Engineer: The target is a bacterial kinase, possibly just one domain of it.

Target sequence: MELILFIGLQASGKSRFFRERFADTHVLVSKDLWPHARRKEARQRRLVTEALMAGRSVVVDNTHPDCEQRSPLITLGHELGARVTGFYFESRLEDCLARNARREGRARVPEVALYATVKRLARPRREEGFDSLYHVRWATEGGFIVEDWKEDTDDGR

Starting minibinder: DDEDEEEEEEILKFIKTTKENLKRKKKELDPKEFRKLVKRFIKKLLKEFENEDNEFVNRKVKRFIKFLKKILKEEEEEQ

A model of the two together, with the target as the first chain:
């Protein structure tokens, strides 16, 4: 039983990756399914709780830009006996802006949302409590390349 | 309105599903871990709904918290 957090800008490929890799085996939880709901984070945690307590694996398909957004879900997953896995989607702002501009309907977000998210977006670290971390990027002509996570090696702390 | 109906439906489903899951978890967890789980639910519900304006949701959550507290009392008596 696992809890998967997706991490990355809007239009970085998260929803497509879910459909290709997890749709048959994992429950999808996403705040984007409730655009007008009050207290979306609380509803998100309740739905994750329901699924994990029922023994179902879960993907949370939201941006999760920083530790404040990630930590409550990581803690919840471990409290309920799940492994917690992170997938960091390569989030080049220019690329995500271009992909977002080509989206239709509710999938397209205002560009201000991408700018706000990129300002907060921090690379995940195993010390946050992830049992596994992966890096995801687009392949040149479509599809996804998934690599083991490489921690920053910056000695300048 | 439609947003209130959606929230009311979601909380009812959550309460129902959680009651079913807790019955199963009681059989799976040792008594100490089960009591810890129930206490955690009570704490989270009290915090998340302390400022709840929807009277239906507030009433259902208060009733659910009372149910959870009753479970804890019964667990303590079984020691």
């Amino acid at each position: 039983m696992e809890l998967i957090l997706f991490i990355g800008l809007q239009a970085s490929g998260k929803s497509r990756f879910f459909r290709e890799r997890f749709a048959d085996t994992h429950v999808l939880v996403s705040k984007d399914l409730w655009p007008h709901a009050r207290r979306k984070e609380a509803r998100q945690r309740r739905l994750v709780t329901e699924a994990l307590m029922a023994g179902r694996s879960v993907v949370v398909d939201n941006t999760h830009p920083d530790c404040e957004q990630r930590s409550p879900l990581i803690t919840l997953g471990h409290e309920l006996g799940a492994r917690v896995t992170g997938f960091y989607f390569e989030s080049r702002l220019e690329d995500c802006l271009a992909r977002n501009a080509r989206r239709e309907g509710r999938a397209r977000v205002p560009e201000v949302a991408l700018y706000a998210t990129v300002k907060r977006l921090a690379r995940p670290r195993r010390e946050e409590g992830f049992d596994s971390l992966y890096h995801v990027r687009w392949a040149t002509e479509g599809g996804f390349i998934v690599e083991d996570w490489k921690e920053d090696t910056d000695d300048g702390r | 309105d439609d947003e209130d109906e959606e929230e009311e439906e979601e909380i009812l489903k959550f309460i129902k599903t959680t009651k079913e899951n807790l019955k199963r978890k009681k059989k799976e967890l040792d008594p100490k871990e089960f009591r810890k789980l129930v206490k955690r639910f009570i704490k989270k519900l009290l915090k998340e709904f302390e400022n709840e304006d929807n009277e239906f949701v507030n009433r259902k959550v208060k009733r659910f918290i009372k149910f959870l507290k009753k479970i804890l009392k019964e667990e303590e008596e079984e020691q």

Analyst: Every structure and outcome here comes from computation, not laboratory measurement.

Engineer: Binder E6 forms a salt bridge with target R43. Does E6D strengthen the binder's hold?

Analyst: No, predicted binding gets much weaker, and the complex has no reliable arrangement. Aspartate keeps the charge but is one carbon shorter and less comfortable in a helix, so reach or helix stability may suffer.

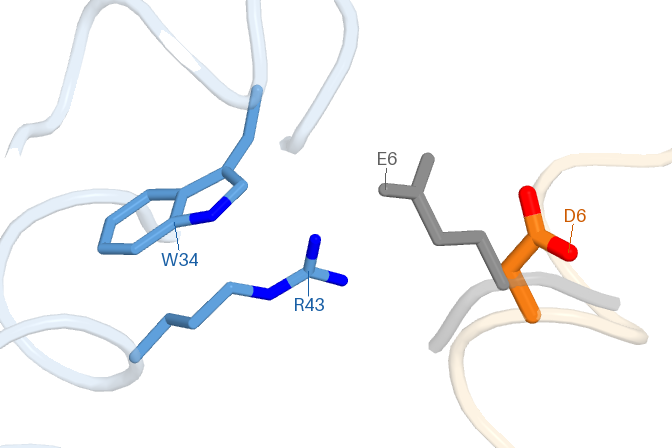
E6D near target W34 and R43, with the old side chain gray, the new one orange and target residues blue. These views use one predicted model apiece and draw its polar contacts as dashes; the text goes by what most predictions agree on, which may be fewer bonds.

Engineer: Binder N21 rests against target M53, while binder K47 has no lasting contact. Can N21F+K47I be regarded as beneficial?

Analyst: Yes, it is predicted to be highly beneficial, and it becomes the working design. F21 lies against target M53 and L80, I47 grazes target R39, and binder E10 gains a salt bridge to target R43. An aromatic ring plausibly suits that hydrophobic patch better than an amide, though the two replacements' effects cannot be separated.

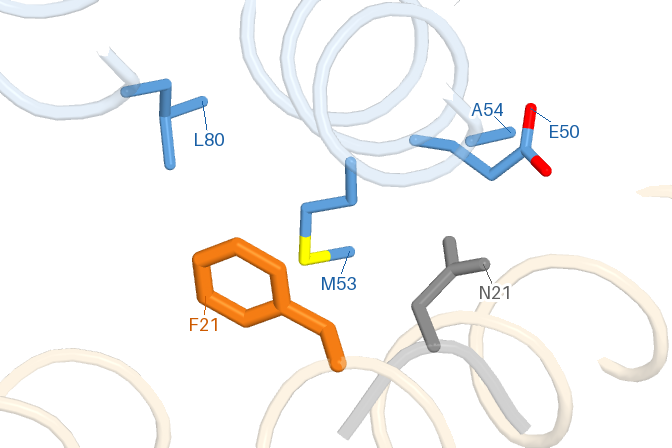
N21F beside target E50, M53, A54 and L80.

Engineer: Binder E48 lies against target A42 and R46, forming a salt bridge with the latter. Could E48I cost some grip?

Analyst: Yes, the modelled grip loosens sharply. I48 keeps no stable contact, and a new salt bridge from binder E7 to target R43 does not compensate. Target R46 probably needs an acidic partner here.

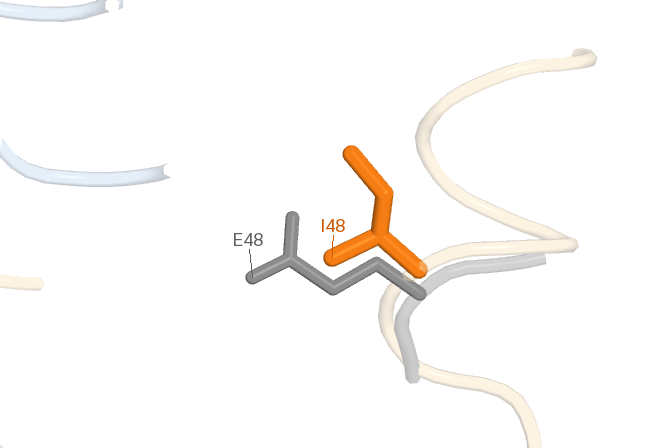
E48I, with the old binder overlaid on the new pose and no target residue near enough to draw.

Engineer: Binder T18 brushes target M53, and binder F41 sits against it. Should I prioritize T18I+F41R?

Analyst: No, deprioritize it; predicted binding falls. Both new side chains touch M53, but binder F14 loses its contact there, and binder T17 loses its hydrogen bond to target E50. A charge beside the hydrophobic methionine may be unfavorable, though either replacement could be responsible.

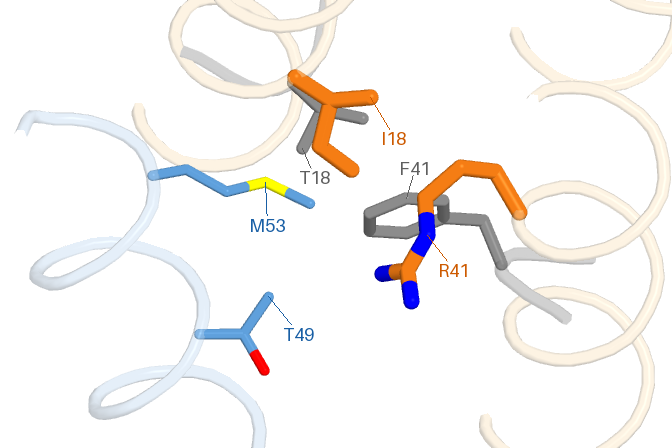
T18I+F41R near target T49 and M53.

Engineer: Binder E3 leans on target H36. Does E3K strengthen the hold?

Analyst: Yes, it strengthens predicted binding and joins the working design. K3 only skims H36, while binder E7 gains a salt bridge to target R43. The benefit may be indirect, with a lysine easing charge repulsion in the binder's very acidic first helix.

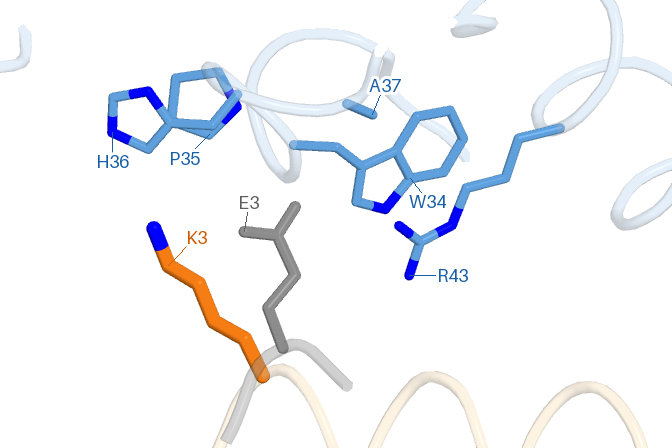
E3K near target W34, P35, H36, A37 and R43.

Engineer: Binder R40 has no regular partner. Binder E48 contacts target A42 and R46, and hydrogen-bonds to target R39 through backbone. Is R40F+E48I beneficial?

Analyst: No, it is predicted to be strongly detrimental. The binder shifts, with F40 against target L76 and E79, and I48 against target A42 and R45. Position 48's salt bridge to R46 is gone, which may be enough to explain the drop, although R40F could contribute.

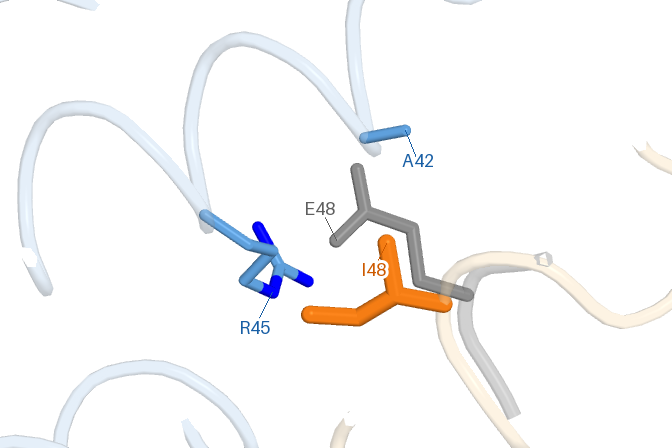
E48I near target A42 and R45, with the old binder overlaid on the new pose.

Engineer: Could E48I alone, now with K3 present, cost grip? It replaces the same partner of target R39, A42 and R46.

Analyst: Yes, the computed grip again loosens greatly, this time leaving no dependable pose. Hydrophobic bulk apparently cannot substitute for the acid among these arginines.

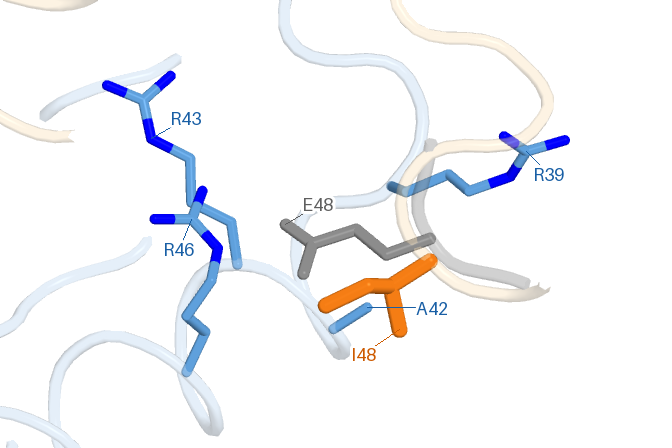
E48I overlaid on the earlier pose, near target R39, A42, R43 and R46.

Engineer: Neither E33 nor K44 of the binder consistently touches the target. Should I prioritize E33K+K44Q?

Analyst: No particular reason; predicted binding is essentially unchanged, so the working design stays. K33 still touches nothing, Q44 grazes target R45, and binder R40 gains a salt bridge to target E79. Both replaced positions seem peripheral.

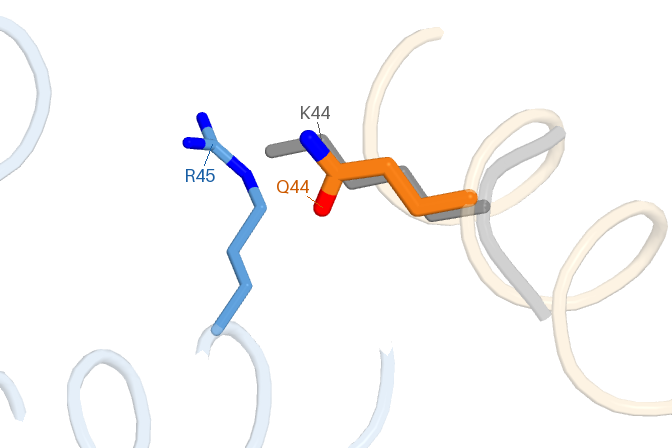
K44Q beside target R45.

Engineer: Binder I47 and E48 both make backbone hydrogen bonds with target R39, and E48 also engages target A42 and R46. Does I47M+E48K strengthen the hold?

Analyst: No, predicted binding gets far weaker, and the binder's placement becomes uncertain. Lysine would bring positive charge to an arginine-rich surface, making it the likelier cause, but this step does not isolate it.

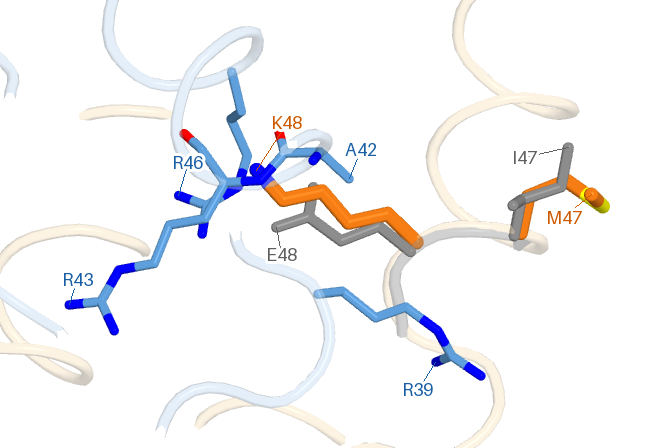
I47M+E48K overlaid on the earlier pose, near target R39, A42, R43 and R46.

Engineer: Binder K3 lightly touches target H36, and binder R40 lacks a steady contact. Can K3E+R40F be considered beneficial?

Analyst: No, it is very detrimental in the predictions. E3 meets target A37 and forms a salt bridge with target R43, while F40 again finds target L76 and E79. The binder shifts, and its E7 loses R43. Both variants carrying F40 move, so the ring may favor a poorer placement, but this step also undoes the helpful E3K.

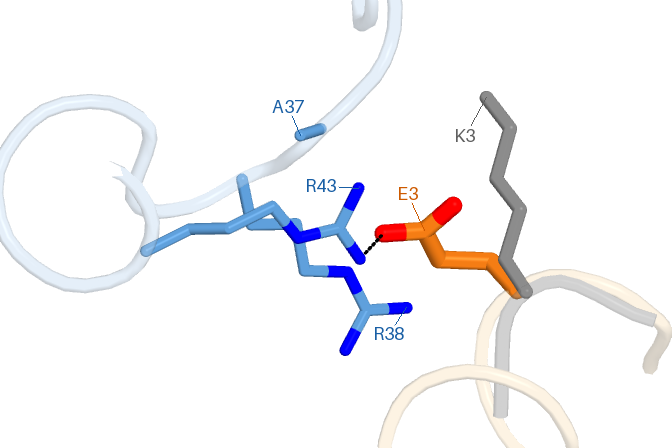
K3E near target A37, R38 and R43, with the old binder overlaid on the new pose.

Engineer: Could E48R cost grip, given binder E48's contacts with target R39, A42 and R46?

Analyst: Yes, the predicted grip loosens drastically, with no trustworthy pose. Attraction to R46 presumably turns into repulsion. Isoleucine also fares badly, so the acid itself appears to matter.

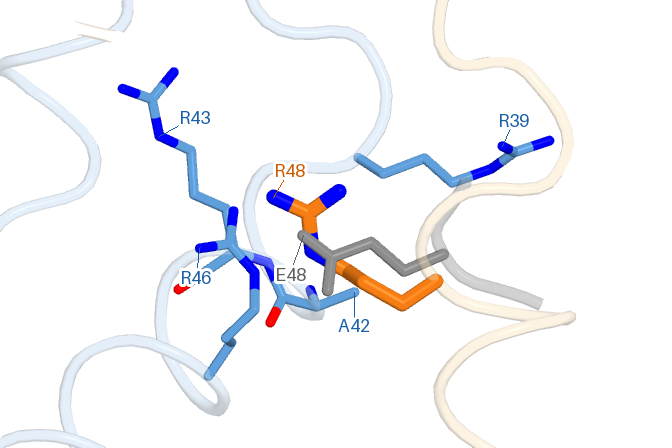
E48R overlaid on the earlier pose, near target R39, A42, R43 and R46.

Engineer: Binder F14 lies across target R46, E50 and M53. The binder's own E50, in a loop, makes a backbone hydrogen bond with target R39. Should I prioritize F14Y+E50Q?

Analyst: There is no particular reason; computed binding stays about level, and neither replacement is kept. Y14 retains target R46 and E50 but not M53, and Q50 preserves the bond to R39. Keeping the ring and the backbone contact probably explains the tolerance.

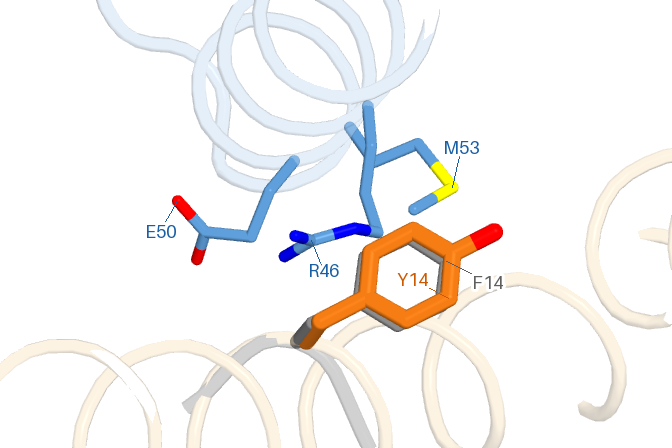
F14Y against target R46, E50 and M53.

Engineer: Does F14N+I47W strengthen the hold? Binder F14 covers target R46, E50 and M53, and binder I47 has its backbone bond with target R39.

Analyst: No, modelled binding weakens greatly, and no clear pose emerges. Asparagine may be too small and polar to replace the ring, or tryptophan may crowd R39; the pair leaves that open.

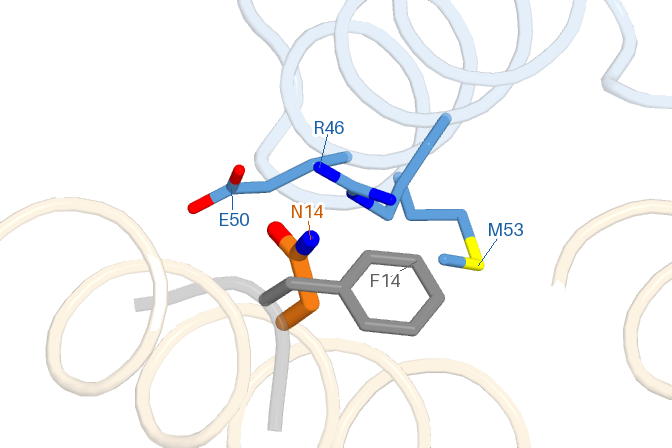
F14N near target R46, E50 and M53.

Engineer: Binder R24 hydrogen-bonds to the backbone of target M53, and binder E48 engages target R39, A42 and R46. Is R24M+E48R beneficial?

Analyst: No, it is expected to be severely detrimental, with the binder's position unresolved. Methionine cannot make arginine's hydrogen bond, but E48R alone already does similar damage, so this says little about position 24.

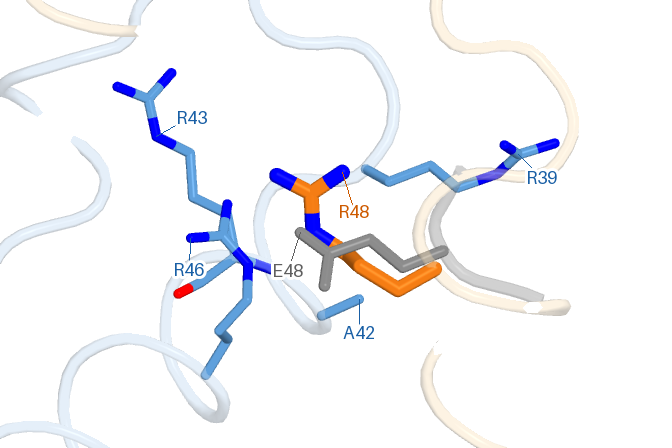
E48R overlaid on the earlier pose, beside target R39, A42, R43 and R46.

Engineer: Binder I11 just reaches target R46, while binder F14 spans target R46, E50 and M53. Could I11D+F14Y cost grip?

Analyst: Yes, the predicted grip loosens. Y14 keeps those contacts and adds target T49. D11 and binder E7 form salt bridges with R46, while binder E48 loses its own, along with its contact with target A42. Since Y14 is tolerated in another pairing, I suspect D11 draws R46 away from a more useful partner.

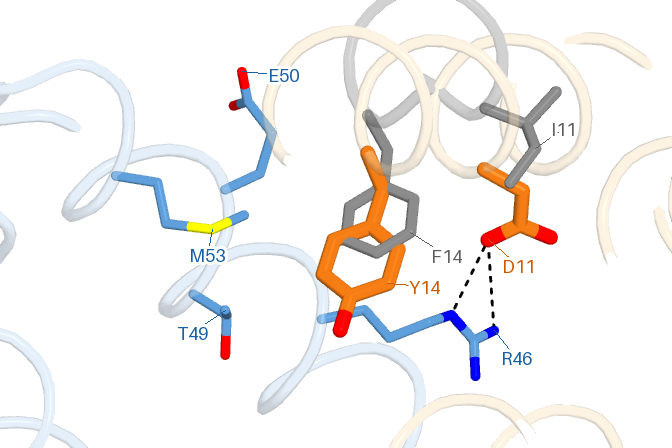
I11D+F14Y near target R46, T49, E50 and M53.

Engineer: Binder K13 rests against target E50. Should I prioritize K13R?

Analyst: No, deprioritize it; predicted binding falls. R13 adds a salt bridge to that glutamate and binder T18 settles against target M53, but binder T17 loses its hydrogen bond to target E50. The arginine may be competing with T17 for the carboxylate.

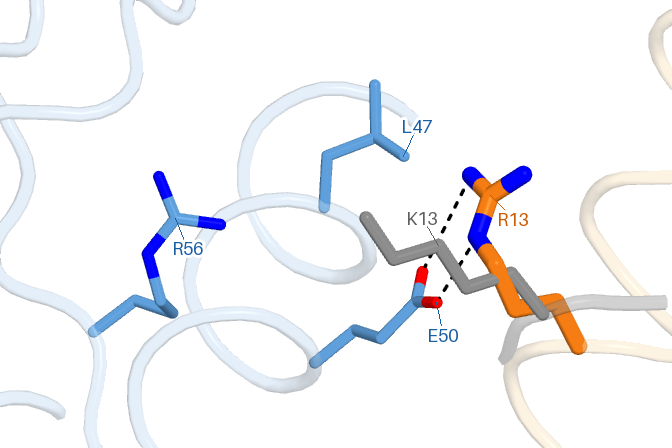
K13R near target L47, E50 and R56.

Engineer: Which design comes out best overall?

Analyst: The one carrying E3K+N21F+K47I. Its predicted binding is far better than the starting design's, and its interface is modelled with confidence.

Final sequence: DDKDEEEEEEILKFIKTTKEFLKRKKKELDPKEFRKLVKRFIKKLLIEFENEDNEFVNRKVKRFIKFLKKILKEEEEEQ

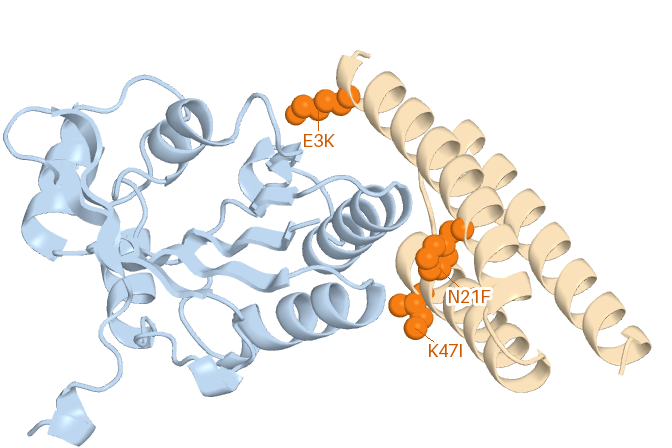
The whole final complex, with the target pale blue, the binder pale orange and the replaced side chains as orange spheres.

Engineer: What does this target want from a binder?

Analyst: The predictions favor well-placed acids facing its arginines: binder E48 on target R46, E10 on R43 and R46, and E7 on R43. Backbone hydrogen bonds link binder positions 47, 48 and 50 to target R39.

They also favor aromatic packing, with binder F14 across target R46, E50 and M53, F21 on M53 and L80, F41 on M53, and F49 on R46. Binder T17 and R24 supply hydrogen bonds to target E50 and the M53 backbone. Lysine is preferred to glutamate at binder position 3 and to arginine at 13.

Above all, the predictions argue against hydrophobic or basic replacements for binder E48. They also disfavor shortening E6 and, less certainly, removing the rings at 14 or 41 or adding one at 40. Be wary of extra salt bridges that displace existing contacts, since those variants have weaker predicted binding.